# Shaping a nanobody against a tRNA-binding domain

An arginine on a target loop, surrounded by aromatic and acidic side chains from all three of the starting nanobody's binding loops (CDRs), marks this site. The target is the tRNA-binding domain of the phenylalanine--tRNA ligase beta subunit from Dehalococcoides mccartyi.

Target sequence: KDKWPNVYVGQIMEVNRHPNADRLVLVKVDWGQGQETVVTGAPNCKAGDKVVFARTGAVLIDGHNGKEMVLKPAVLRGVESCGMVCSERELGLSDEHEGILILPADAPVGMLAS

Starting nanobody: EVQLLESGGGLVQPGGSLRLSCAASGRTSSIFAMGWFRQAPGKGREFVATIDVEDGTTYYGDSVKGRFTISRDNSKNTAYLQMNSLRAEDTAVYYCAAISYGNAGLFPFGGYDYWGQGTQVTVSS

Predicted structure:
Amino acid sequence: KDKWPNVYVGQIMEVNRHPNADRLVLVKVDWGQGQETVVTGAPNCKAGDKVVFARTGAVLIDGHNGKEMVLKPAVLRGVESCGMVCSERELGLSDEHEGILILPADAPVGMLAS
Amino acid sequence: EVQLLESGGGLVQPGGSLRLSCAASGRTSSIFAMGWFRQAPGKGREFVATIDVEDGTTYYGDSVKGRFTISRDNSKNTAYLQMNSLRAEDTAVYYCAAISYGNAGLFPFGGYDYWGQGTQVTVSS
């Protein structure tokens, strides 16, 4: 249950429009030991929310086949994405993936998620 | 909803070439990327290539890099896989797959929620 190395409680600091893609946003996440910018198409990212942040190298569930995959950095429409804000599906908690998982407001930034 | 239809598979001799096509239909505006996976007999499904449908950014599996080229035709909502210098180990069912914008964060290797039915490629003398 607490076996997601490289997956942390993070806090969204900013959400900005992607310069090259109307359906993507740039999400700056404070994960306790620094901040990273991730690119996502999720519709529910809002500054201040506590989220599940996966660093590159994290092992997540690919919802299509239910199998593990290792998160790697990617360039999405010209912007580097160094991590992921996760839905329940990537964490193996359910099939829910229409938006990212929002944690309780008191979730401690920087703690390993589980 | 998005539908993907592969074509272009067949029998080819070693060293030969083949071009696969994947036509997308339905709500094609939701597609972030289109790509190809393959499954050889007795093996798991292997990533082959993918392309961001807007900016053309591509990724290739190590076993095909330098021999295969993915491209797209925006006017037809179609991705192509040009396969050159084919070898017996390229024999597989090739599946077209697509990533929606909601899964863009898993590009290039994950997030493929839409799949075609597959087309057989056989490389044999």

All structures and outcomes here are computed, so experiments might tell a different story. Numbering runs sequentially along each chain, not by an antibody scheme. Each step mutates the current lead, the best design so far, and is compared with it. Only improvements carry forward.

## 1. What does G102L do in CDR3?

It makes a far better predicted binder, which becomes the current lead. The glycine only grazes target Gly41, whereas leucine rests against Ala42, His97 and Glu98, probably filling unused space. Hydrogen bonds also form from binder Asn103 to target His97 and from the binder's Gly111 backbone to target Asp62.

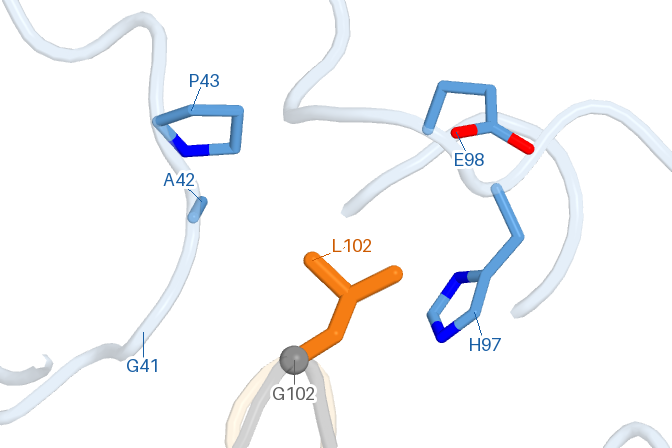
G102L, with the old residue gray and the new orange, beside target Ala42, His97 and Glu98 in blue. Only one of the repeated predictions is pictured each time, with dashes for its possible hydrogen bonds; the description keeps to bonds found in a majority of the models.

## 2. How do E54D in CDR2 and G110V in CDR3 fare?

The result is a poorer predicted binder. Binder Asp54 gains a salt bridge to target Arg77, and Val110 leans on target Asp62 and Met69. However, both hydrogen bonds from step 1 disappear, which may outweigh these gains.

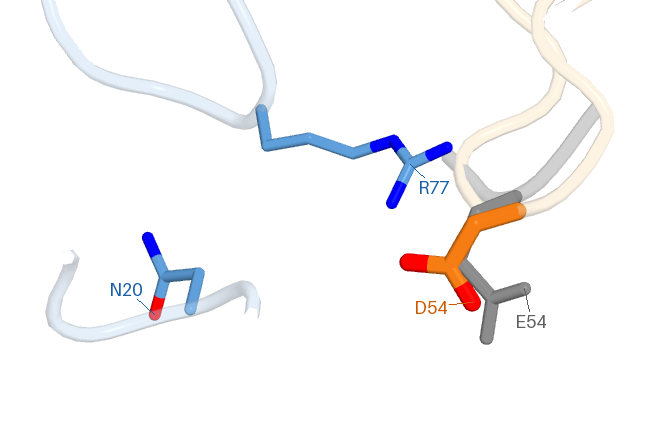
E54D near target Asn20 and Arg77.

## 3. What follows from Y112F in CDR3?

Predicted binding is about the same, and tyrosine stays. Either ring only skims target Asp62, and losing a faint contact with target His64 seems to matter little.

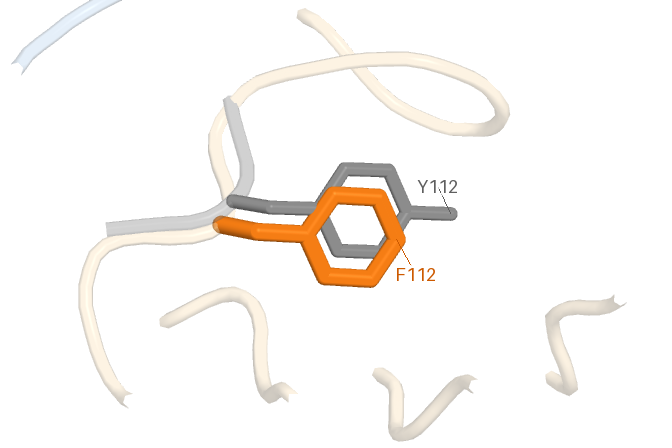
Y112F, with no target residue close enough to draw.

## 4. What happens with A104L, G105K and F107M in CDR3?

This variant is a far poorer predicted binder. The new lysine forms a salt bridge with target Glu90, but methionine hardly reaches target Leu76, where phenylalanine sat snugly. Binder Phe32 and Tyr101 also lose contacts with target Arg77, suggesting that the added bulk shifts the nanobody.

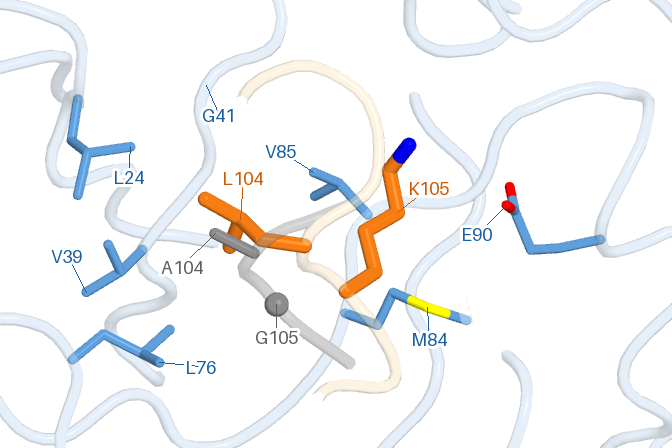
G105K and A104L among target Leu24, Leu76, Met84 and Glu90.

## 5. What if S29R in CDR1 joins A104V and F107W in CDR3?

A better predicted binder emerges and becomes the current lead. Valine nestles against target Leu24, Thr40 and Leu76, a largely nonpolar patch that alanine scarcely reaches. Tryptophan keeps a ring on target Leu76, and arginine keeps the backbone hydrogen bond to target Arg23. Binder Leu102 loosens from target Ala42 and His97. Valine's fit may explain the gain, but this step cannot separate the mutations.

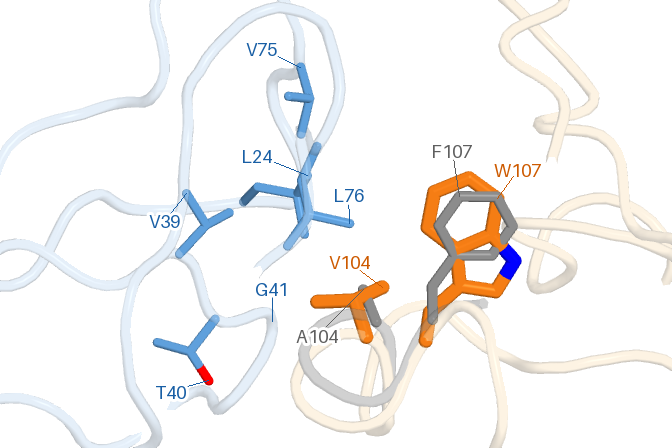
A104V and F107W with target Leu24, Thr40 and Leu76.

## 6. Where do G105V and W107L in CDR3 take the design?

They give a far poorer predicted binder. Valine meets target Leu76 and Met84, but leucine largely gives up the tryptophan's hold on Leu76. Binder Gly111 also loses its hydrogen bond to target Asp62. As in step 4, the glycine and the ring go together, so either loss could be responsible.

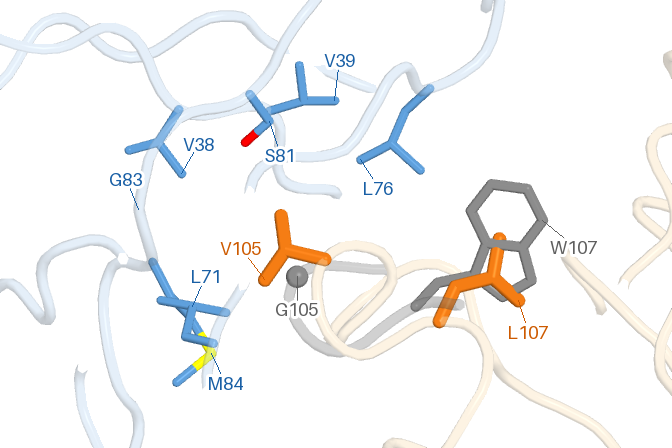
G105V and W107L near target Leu71, Leu76 and Met84.

## 7. What is the effect of Y101S in CDR3?

The serine version is a poorer predicted binder. Tyrosine lies against target Arg23, Leu24 and Arg77 and hydrogen-bonds to Arg77. Serine retains only Arg23, apparently too short to span the site.

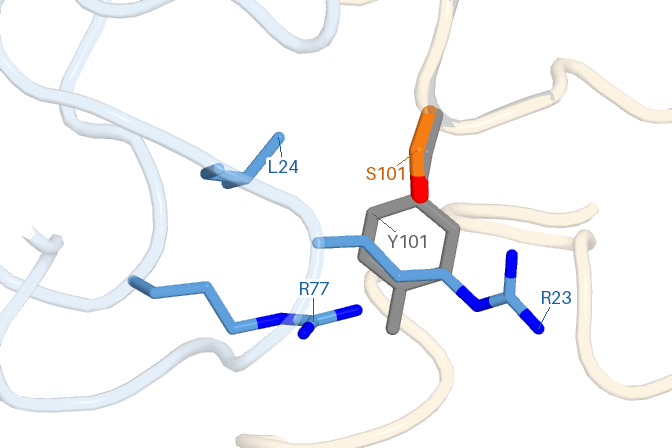
Y101S beside target Arg23, Leu24 and Arg77.

## 8. How does CDR3 respond to W107P?

The design becomes a far poorer predicted binder. Proline abandons target Leu76 and merely brushes Ala74, while neighboring binder residues change partners. Both the missing aromatic surface and proline's constrained backbone may contribute.

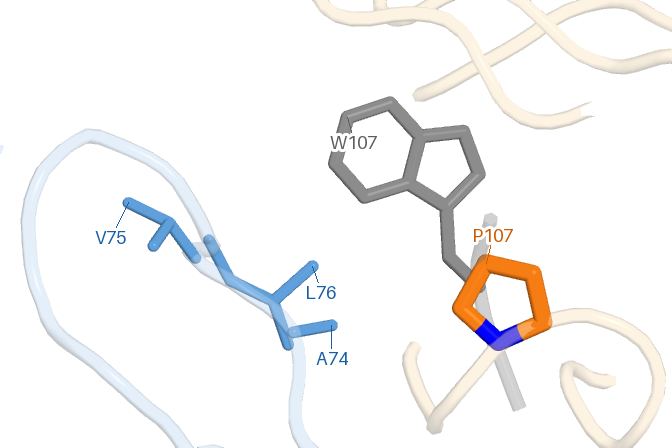
W107P next to target Ala74, Val75 and Leu76.

## 9. What comes of F32K in CDR1 with E54W and D55W in CDR2?

Together they yield a far poorer predicted binder. All three original residues touch target Arg77, but the variant cannot be placed reliably, so its contacts are unknown. Adding a positive charge and replacing two acids with bulky rings plausibly suits that arginine badly.

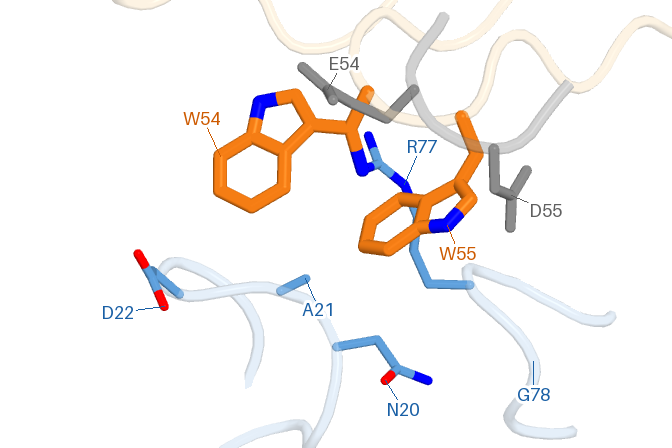
D55W and E54W near target Asp22 and Arg77.

## 10. What do Y59W in CDR2 and L106F in CDR3 bring?

The pair makes a better predicted binder, now the current lead. Phenylalanine keeps leucine's contacts with target Met69, Met84 and Glu90 and adds Leu60 and Asp62. Tryptophan gives up tyrosine's hydrogen bond to the target Val75 backbone and finds no lasting partner. Binder Tyr101 gains a backbone hydrogen bond with target Gly41. Rings pack well against methionines, making L106F the likelier contributor, though it is not tested alone.

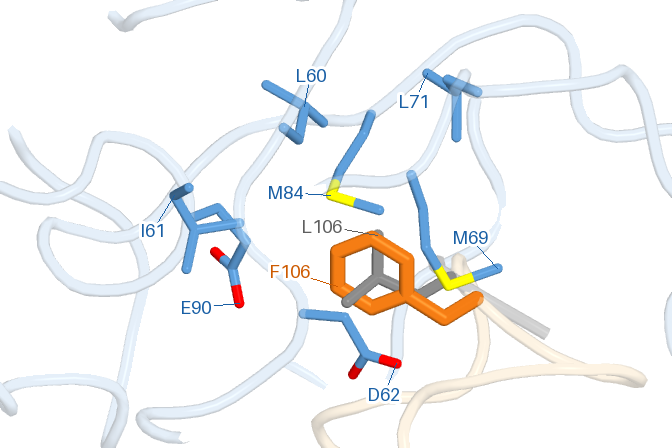
L106F among target Leu60, Asp62, Met69 and Met84.

## 11. How do D55S in CDR2 and G110T in CDR3 turn out?

They produce a far poorer predicted binder. Threonine hydrogen-bonds to target Asp62, but serine hardly reaches target Arg77, and binder Phe32 loses its backbone hydrogen bond to that arginine. Removing the acid may be costly, as may crowding position 110, which also changes in step 2.

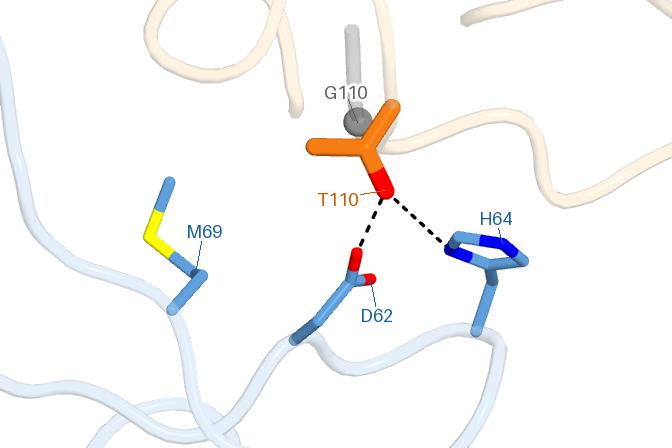
G110T beside target Asp62, His64 and Met69.

## 12. What about R29N in CDR1 with D113Y in CDR3?

The variant is a comparable predicted binder, so the current lead stands. Asparagine preserves the backbone hydrogen bond to target Arg23. Tyrosine trades a salt bridge with target Arg89 and a hydrogen bond to His97 for packing against both and Gly63, possibly an even exchange.

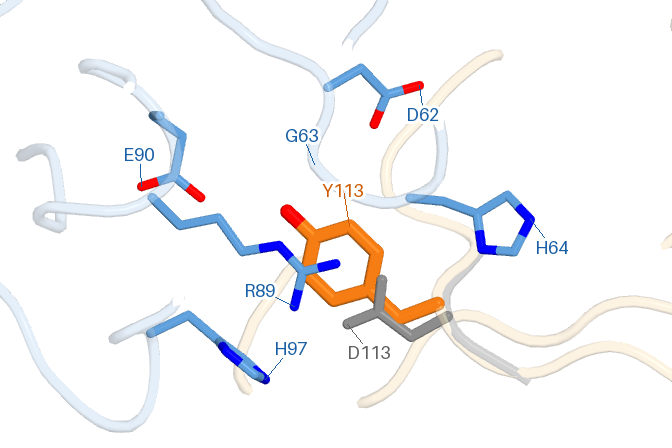
D113Y near target Gly63, Arg89 and His97.

## 13. What does G111L do in CDR3?

It leaves a far poorer predicted binder. Leucine presses against target Asp62, but glycine's backbone hydrogen bond to that acid is gone, as is binder Phe106's contact with it. The loop probably needs glycine's small size or flexibility here.

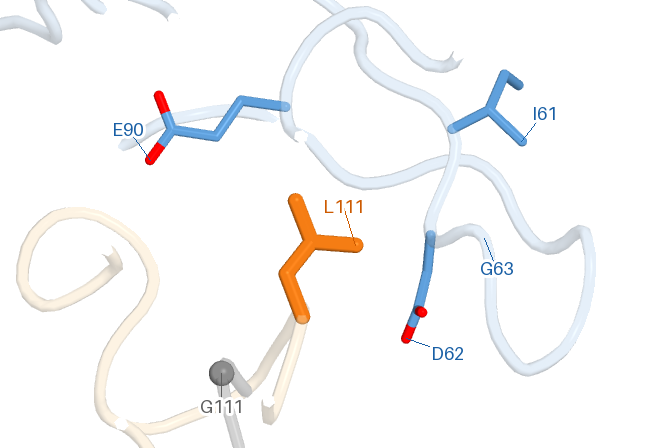
G111L beside target Ile61, Asp62 and Gly63.

## 14. What if R29S in CDR1 accompanies L102S and V104L in CDR3?

The outcome is a far poorer predicted binder. Binder position 29 keeps its backbone hydrogen bond, but no longer nestles against target Arg23. Binder Ser102 only grazes target Glu98, and Leu104 holds target Leu76 without Leu24. Thinner packing at several places may add up.

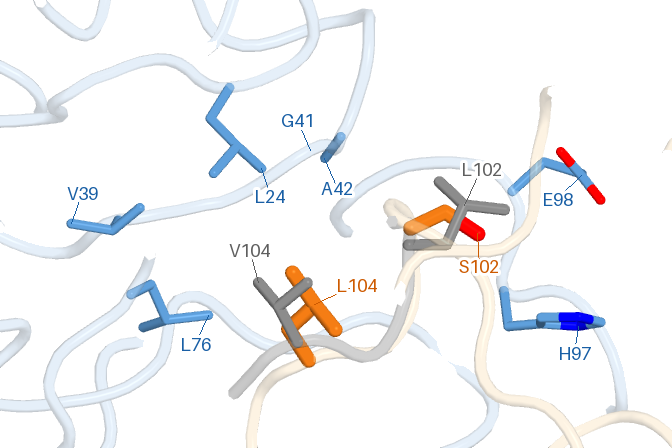
L102S and V104L with target Leu24, Leu76 and Glu98.

## 15. How does R29D in CDR1 combine with V104P and F106Y in CDR3?

This combination is a far poorer predicted binder. Aspartate forms a salt bridge with target Arg23, and binder Leu102 gains backbone hydrogen bonds. Yet proline loses target Leu24, and tyrosine exchanges target Asp62 and Glu90 for Leu71. The new polar contacts apparently fail to offset the altered CDR3 fit.

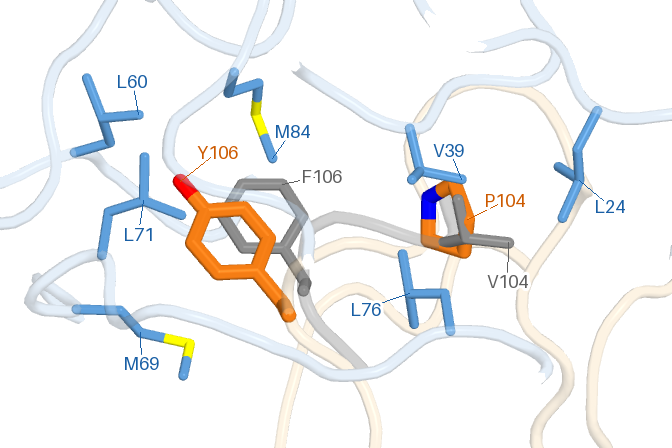
F106Y and V104P among target Leu24, Met69, Leu71 and Leu76.

## 16. What do L102S and V104L in CDR3 do by themselves?

They make a poorer predicted binder. Close contact with target Glu98 and Leu24 again fades. The setback is smaller than in step 14, which differs only by R29S. Binder Arg29 therefore seems to help in this setting, perhaps by lying against target Arg23 despite their like charges.

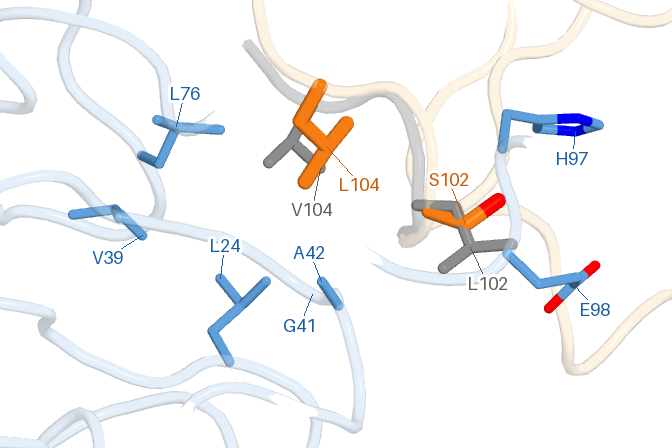
V104L and L102S near target Leu24, Leu76, His97 and Glu98.

## What the target wants

The best design comes from step 10 and carries S29R, Y59W, G102L, A104V, L106F and F107W. It is a far better predicted binder than the start, with an interface modelled at moderate confidence.

Final nanobody: EVQLLESGGGLVQPGGSLRLSCAASGRTRSIFAMGWFRQAPGKGREFVATIDVEDGTTWYGDSVKGRFTISRDNSKNTAYLQMNSLRAEDTAVYYCAAISYLNVGFWPFGGYDYWGQGTQVTVSS

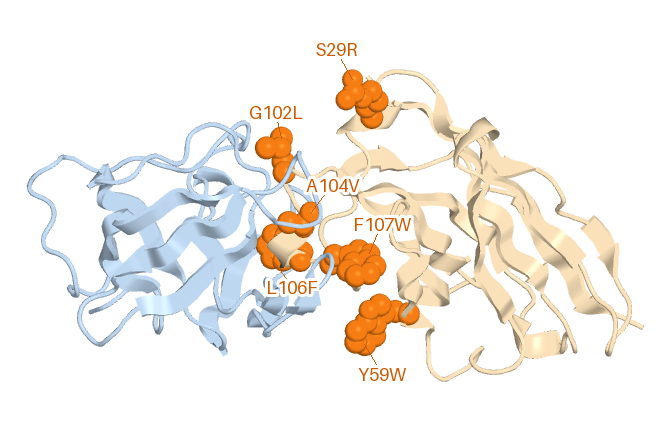
The whole final complex, with the target pale blue, the binder pale orange and side chains that differ from the start as orange spheres.

The predictions favor surrounding target Arg77 with rings and acids: binder Phe32, Tyr101, Asp52, Glu54 and Asp55. In CDR3 they favor well-fitted nonpolar side chains, most clearly leucine at 102, near target Glu98. Combined mutations also support valine at 104 against target Leu24 and Leu76, phenylalanine at 106 against target Met69 and Met84, and an aromatic residue at 107. Binder positions 112 and 113 appear more tolerant.

The predictions also favor keeping binder Gly111, and probably Gly105 and Gly110, although those two change only alongside other mutations. They argue against proline at 107, shrinking Tyr101, and stripping the acids from CDR2. Every variant here that gains a salt bridge also loses other contacts and is a poorer predicted binder, so a new charge pair is no reason to give up the existing fit.